# Swapping side chains on a minibinder against a TetR family regulator

The surface this binder covers is mostly helical, with a patch of small and nonpolar side chains bordered by charged ones. It belongs to a TetR family transcriptional regulator from Hyphomicrobiales, and the 64-residue minibinder lays two helices across it.

Target sequence: MSSKSKRPRDASATREAILAAAQRVFTEKGFDGAGLREIATEAGVNAALVNRYFTSKEGLFAEAVIPYMNLDSLLEGDCATFGKRAATYFCTKSYDGQHFDPTLAFLRSMGSPDVAPLLRVAADTAVIAKIARWLGGRNSKQRAALIAAQLIGLDLMRRVLQTEALSQAHQAKAILYATNSLQALVDDEI

Starting binder: MSEREEREERKIEKRRKFFRKIYDMYQEFKKEYKEKGMSSDEIYQKFAQYLDDNFEKILEELEE

In silico complex, binder last:
């Protein structure tokens, strides 16, 4: 008389499938371009079920994308090497079209009034305030915000707009200049 | 599953709860001001001002 209770496990697996599908679709199309029906199809569920788990497309975005907006790995190193580590990462990272990329999802969604407030809170708290605390010193919030602006600008110009000046052919120069600019902000050199 | 992966999952789940609260606050804000006839842009500006006025409290919640 052993009964199998699969409902909590099935619900968790279904929730995770929806999140993974949403992550891929939001990465490729941004918030406004992503359809709930499209996400549901990719997850192998109907759209009504997506609404039951997440209430709305905004709720799904808040759980699928926003929590991943951070630079924690770059803050695990020495301040003295931050500029090189961050510039190298942002000038070389790639997206293969099959994975979740929180920065691309952010860049493609930031113009939407429906999720811009969530993105702003994430930027101010999980990114800027965290960098500022790690930096310390005078004007750390402003320096952190300008560091974040340069990093997101690199992704915008290199990966979204794909400007030739930041292409792979010019990667070494991009890393050199970005390293110096970022490190000047870390070192508080005005 | 490694210890590093378990720590990352806990961080993500904590952030999901936090940003779900922010989403809920914004939905209540939108409902209130839509009933008053405000546009989406005006509602966003009002919520942005609320975030500015309460930033330190919000930051403490995320860090806790």
């Amino acid at each position: 008389m052993s009964s199998k209770s699969k409902r909590p496990r099935d619900a968790s697996a279904t929730r995770e499938a929806i999140l993974a599908a949403a992550q891929r679709v939001f990465t490729e199309k941004g918030f406004d371009g992503a359809g709930l029906r499209e996400i549901a199809t990719e997850a192998g569920v109907n759209a009504a079920l997506v609404n039951r788990y997440f209430t709305s497309k905004e709720g799904l975005f808040a759980e699928a994308v926003i929590p991943y907006m951070n630079l924690d790995s770059l803050l695990e190193g020495d301040c003295a090497t931050f500029g090189k580590r961050a510039a190298t990462y942002f000038c070389t990272k790639s997206y293969d079209g099959q994975h979740f990329d929180p920065t691309l999802a952010f860049l493609r969604s930031m113009g939407s009034p429906d999720v811009a407030p969530l993105l702003r809170v994430a930027a101010d708290t999980a990114v800027i305030a965290k960098i500022a605390r790690w930096l310390g010193g005078r004007n750390s919030k402003q320096r952190a915000a300008l560091i974040a602006a340069q990093l997101i600008g690199l992704d915008l110009m290199r990966r979204v707009l794909q400007t030739e000046a930041l292409s792979q052919a010019h990667q070494a120069k991009a890393i050199l200049y970005a390293t110096n600019s970022l490190q000047a902000l870390v070192d508080d050199e005005i | 599953m490694s210890e590093r992966e378990e720590r990352e999952e806990r961080k993500i789940e904590k952030r999901r709860k936090f940003f779900r609260k922010i989403y809920d606050m914004y939905q209540e804000f939108k409902k209130e001001y839509k009933e008053k006839g405000m546009s989406s842009d005006e509602i966003y500006q009002k919520f942005a001002q609320y975030l500015d006025d309460n930033f330190e409290k919000i930051l403490e919640e995320l860090e806790e």

All structures and outcomes here come from computation, with nothing measured in an assay. Each design is built on, and compared with, the best one so far, which I call the working design.

## M25L, Y44K, I58L and L59F

Together, M25L, Y44K, I58L and L59F give a binder predicted to be more potent. On binder helix 2, Leu59 lies against the target's Thr125 and Ala129, and the larger Phe also reaches Lys130 and Arg133. Lys44 gives up Tyr44's packing on target Ala116 and Pro117, while Leu25 and Leu58 make no lasting contact.

The ring's extra reach is a plausible source of the gain, though no swap is tested alone. All four enter the working design.

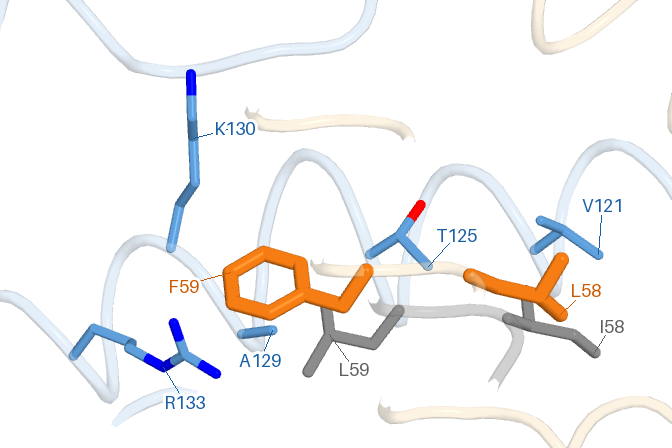
L59F and I58L near target Val121, Thr125, Ala129, Lys130 and Arg133, with old side chains gray, new ones orange and target residues blue. Here and below, any dashes link polar atoms that lie close in one sampled model; a bond that most other predictions lack is treated as absent in the text.

## K11L, R16N, R20T and L62F

If you make K11L, R16N, R20T and L62F, predicted binding goes down. Binder helix 1 loses Lys11's salt bridge to target Asp72 and Arg16's hydrogen bonds to Tyr68 and the Glu63 backbone. Thr20 replaces none of Arg20's contacts, including its salt bridge to target Glu63. Phe62 adds packing on target Lys130, but stripping long, basic side chains from this acidic edge probably costs more.

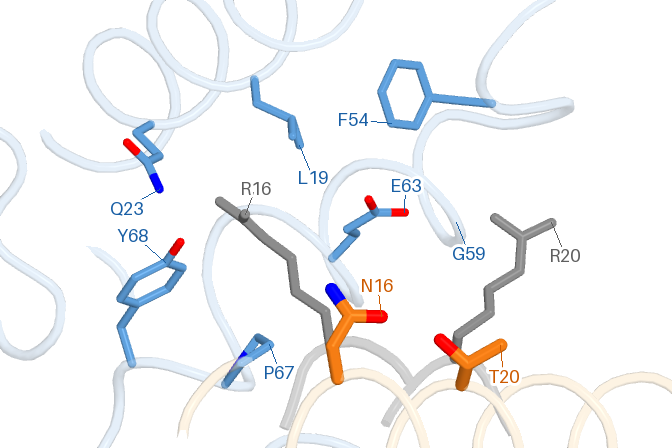
R16N and R20T, with target residues including Phe54, Glu63, Pro67 and Tyr68.

## L51I

Relative to the working design, L51I is predicted to bind better. Both side chains sit on helix 2 against target Val121, so the direct contact explains little. Branching closer to the backbone may adjust the fit, since binder Phe47 now also reaches Val121 and Tyr26 reaches Leu118. Ile51 is kept.

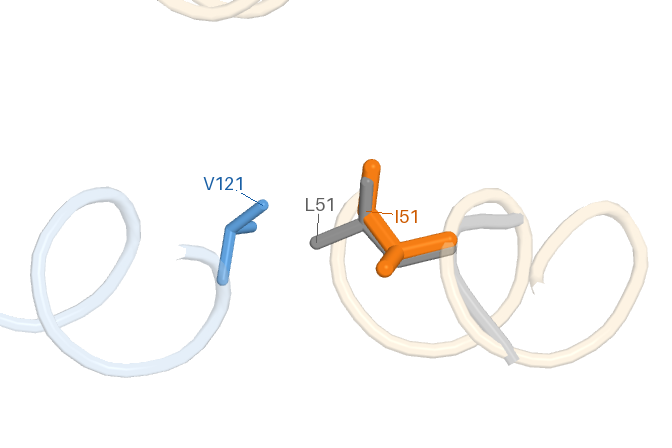
L51I beside target Val121.

## R16G and F59Y

Checked in silico, R16G with F59Y looks like a downgrade. Binder Gly16 only grazes the target's Glu63 and Pro67, loses arginine's hydrogen bonds, and may loosen helix 1. Tyr59 keeps most of Phe's contacts but drops target Lys130. Either swap could be responsible.

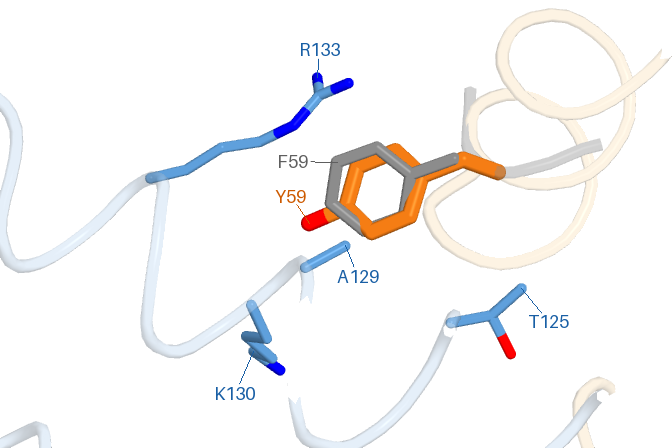
F59Y among target Thr125, Ala129, Lys130 and Arg133.

## R15H and F19W

For R15H plus F19W, computed affinity declines from the working design. Binder His15 keeps target Pro67 but loses Asn70 and the Asp72 salt bridge. Trp19 adds target Ala62 and Pro67 to Phe's contacts with Ile66, Val121 and Ala122. Touching more need not mean fitting better: the bigger ring may crowd this patch, although its effect can't be separated from that of His15.

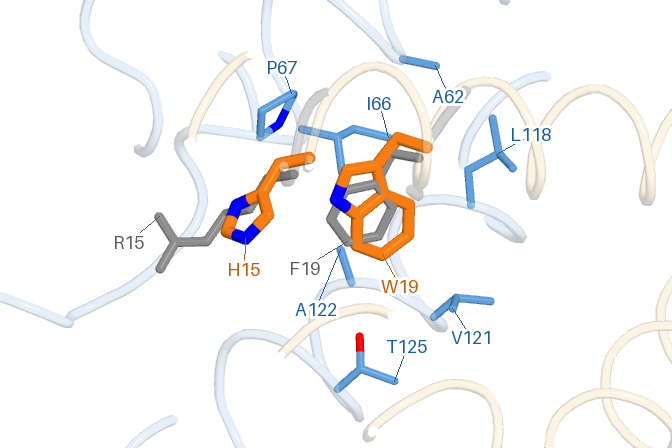
F19W and R15H, with target residues including Ala62, Ile66, Pro67, Val121 and Ala122.

## F29V

Introduced into this binder, F29V has essentially no effect on predicted binding. Neither side chain at this helix 1 position holds a contact with the target, which fits the result. The working design keeps Phe29.

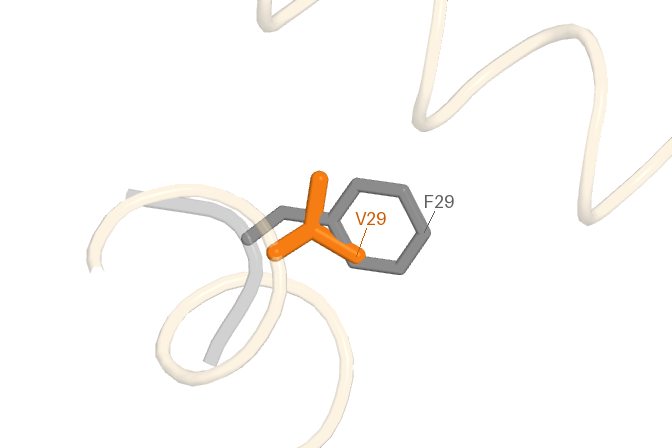
F29V, with no target residue close enough to draw.

## F18I

F18I renders the binder less potent in the model. Phe18, on helix 1, only brushes target Thr125, and Ile makes no lasting contact. That small difference hardly explains the decline. The ring may support its neighbors, since binder Tyr26 also slips off target Leu118.

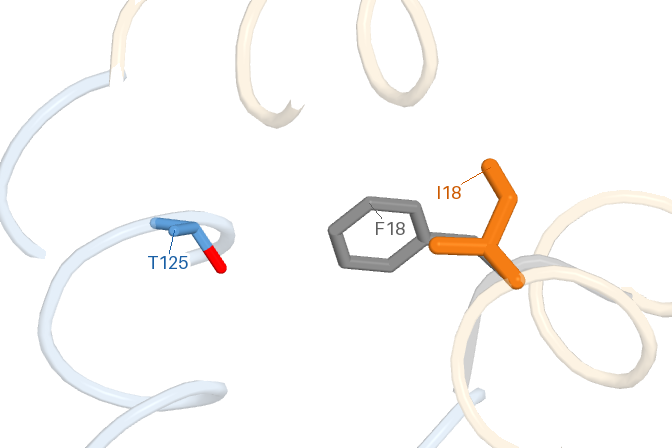
F18I near target Thr125.

## Y23N and Y26W

Make Y23N and Y26W together, and expected binding goes up. On binder helix 1, Asn23 keeps target Glu58 and Leu118 but gives up Tyr's other contacts, including a hydrogen bond to Ser56. Trp26 still covers target Pro117 and Leu118, and adds a hydrogen bond to the Asp114 backbone, a natural job for its ring NH.

Binder Lys30 also gains salt bridges to target Glu58 and Asp114. Shifting bulk from position 23 to 26 may seat this stretch better, and both swaps carry forward.

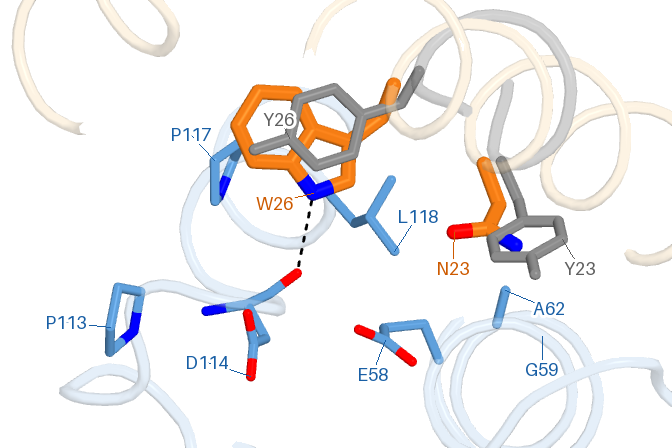
Y23N and Y26W, with target residues including Glu58, Asp114, Pro117 and Leu118.

## A48L

Against the working design, A48L probably binds about the same, going by the prediction. On helix 2, Ala48 just skims target Arg120, whereas Leu rests on both Pro117 and Arg120. The added contact brings no clear benefit, so Ala stays.

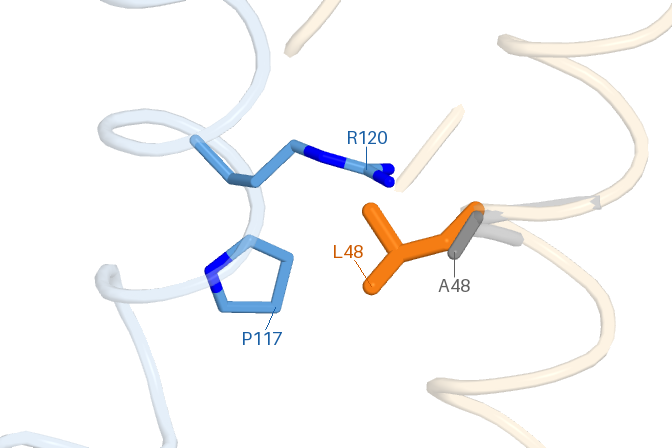
A48L next to target Pro117 and Arg120.

## F47Y and I51D

In silico, F47Y with I51D looks like a large downgrade. Binder Tyr47 keeps target Pro117 but loses Val121. Asp51 forms a salt bridge with target Arg120, yet puts its charge against nonpolar Val121 and near acidic Asp124. Shielding a carboxylate from water is costly, and likely outweighs the new ion pair, though Tyr47 may share the blame.

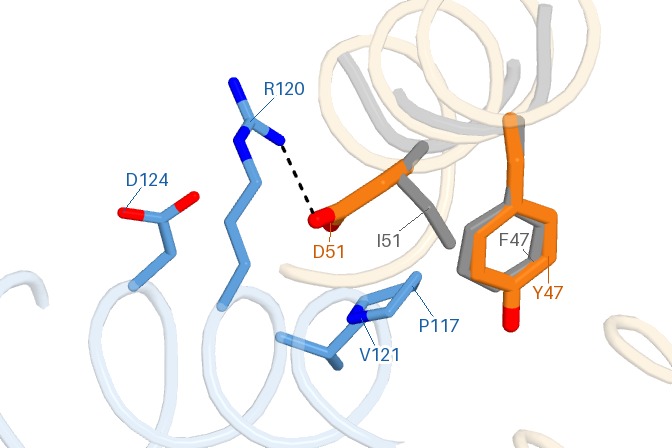
I51D and F47Y facing target Pro117, Arg120, Val121 and Asp124.

## Y33G

With Y33G, predicted affinity shows no real departure from the working design. This helix 1 position has no lasting target contact before or after. The swap isn't kept, and the result says little about whether glycine would weaken the fold.

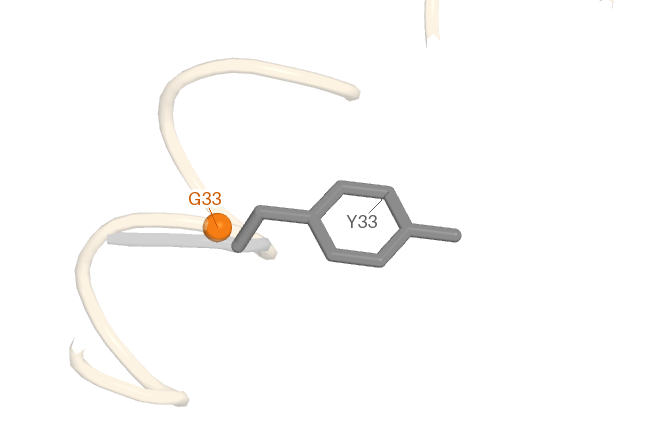
Y33G, with no target residue near enough to show.

## R15A and N23Y

Introducing R15A and N23Y impairs modelled binding. Binder Ala15 still touches target Pro67 but loses the hydrogen bond to its backbone, along with Asn70 and the Asp72 salt bridge. Tyr23 recovers its hydrogen bond to target Ser56, while binder Lys30 loses Asp114. Tyrosine may be too bulky alongside Trp26, but this pair alone can't establish that.

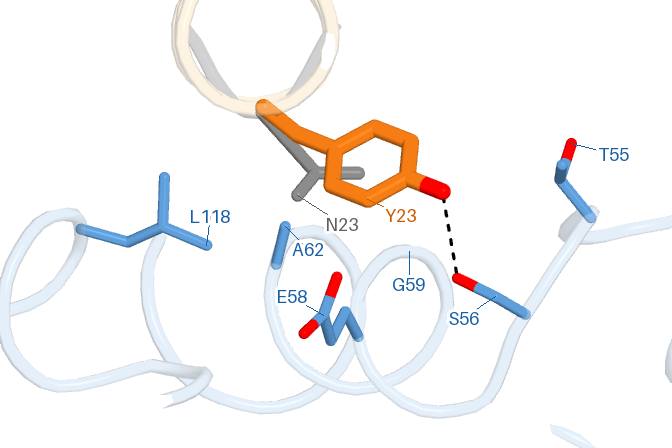
N23Y, with target residues including Ser56, Glu58, Gly59 and Leu118.

## F55R

F55R leaves the binder less potent, as computed. Phe55 on helix 2 covers target Asp124, Thr125 and Ala129. Arg trades that packing for a salt bridge to Asp124 and sits close to the target's like-charged Arg120. A broad nonpolar face seems to be worth more here than an ion pair.

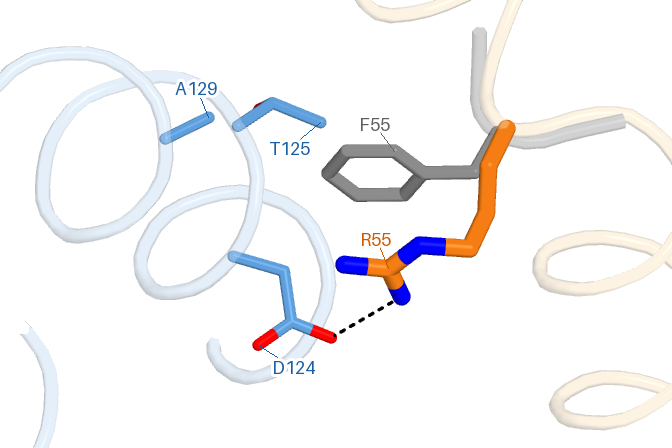
F55R against target Asp124, Thr125 and Ala129.

## R15A and A48L

If you combine R15A with A48L, predicted binding stays about where it is. Binder Ala15 again keeps only target Pro67, and Leu48 again meets Pro117 and Arg120. Neither is adopted.

Since A48L alone changes little, Arg15 appears dispensable despite its contacts, perhaps because nearby target Lys130 repels it. That shifts suspicion toward N23Y, and more loosely F19W, in the earlier pairs.

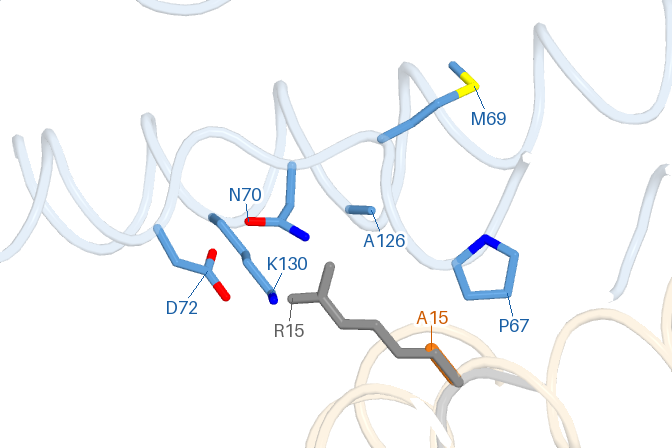
R15A, with target residues including Pro67, Asn70, Asp72 and Lys130.

## I12V, R20M, F47L and F59M

Compared with the working design, the set I12V, R20M, F47L and F59M is expected to bind far worse. Binder Val12 loses target Pro67, and Met20 can't form the salt bridge to target Glu63. Leu47 only grazes target Pro117 and Val121, while Met59 no longer reaches Lys130 or Arg133. Both helices lose contact, so the drop may be cumulative.

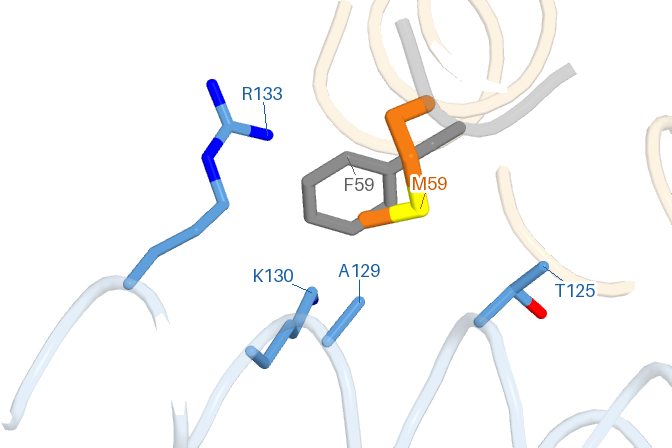
F59M beside target Thr125, Ala129, Lys130 and Arg133.

## E63N

Modelled on its own, E63N looks like a wash. The binder's Glu63, at the end of helix 2, makes only glancing contact with target Lys130 and Arg133. Asn meets Lys130 and hydrogen-bonds to the Thr125 backbone, while nearby salt bridges reshuffle, apparently for no net gain. Glu stays.

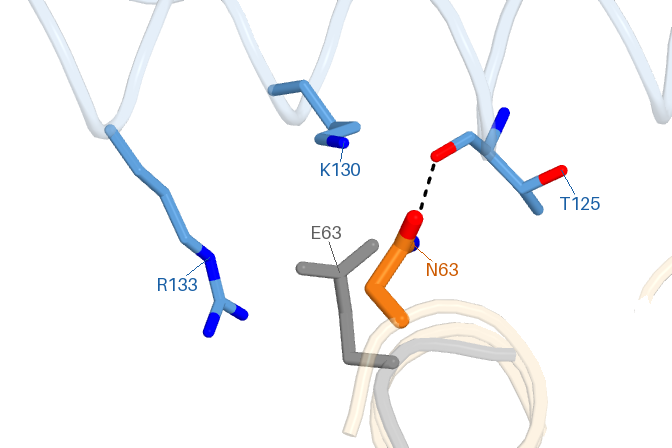
E63N near target Thr125, Lys130 and Arg133.

## What this target wants from a binder

The best design overall carries Y23N, M25L, Y26W, Y44K, L51I, I58L and L59F. It is predicted to bind far better than the start, with a confidently modelled interface.

Final binder: MSEREEREERKIEKRRKFFRKINDLWQEFKKEYKEKGMSSDEIKQKFAQYIDDNFEKLFEELEE

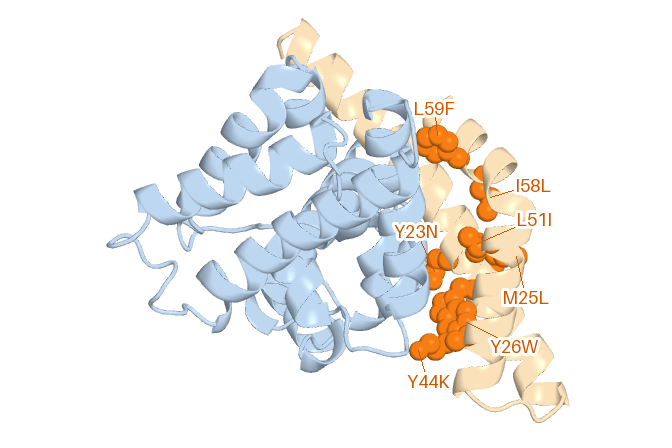
The whole final complex, with the target pale blue, the binder pale orange and side chains that differ from the start as orange spheres.

The predictions favor a nonpolar center, with binder Phe19, Ile22, Phe47 and Ile51 gathered around target Val121. Binder Phe55, Phe59 and Leu62 extend that cover across target Thr125. Over target Pro117 and Leu118, they favor binder Trp26 paired with a small Asn23. Single swaps support Ile51, Phe55 and the more peripheral Phe18, while the other preferences rest on grouped swaps or contacts alone.

At the edges, the models favor long, basic side chains: binder Arg16 and Arg20 toward target Glu63, and Lys30 toward Glu58 and Asp114. Binder positions 29, 33, 48 and 63 tolerate the swaps tried, and position 15 appears to accept alanine.

The changes to avoid, by these predictions, are putting charge at binder position 51 or 55, shrinking the aromatic rings that face the target, and shortening Arg16. A new salt bridge is a poor trade here when it displaces nonpolar packing.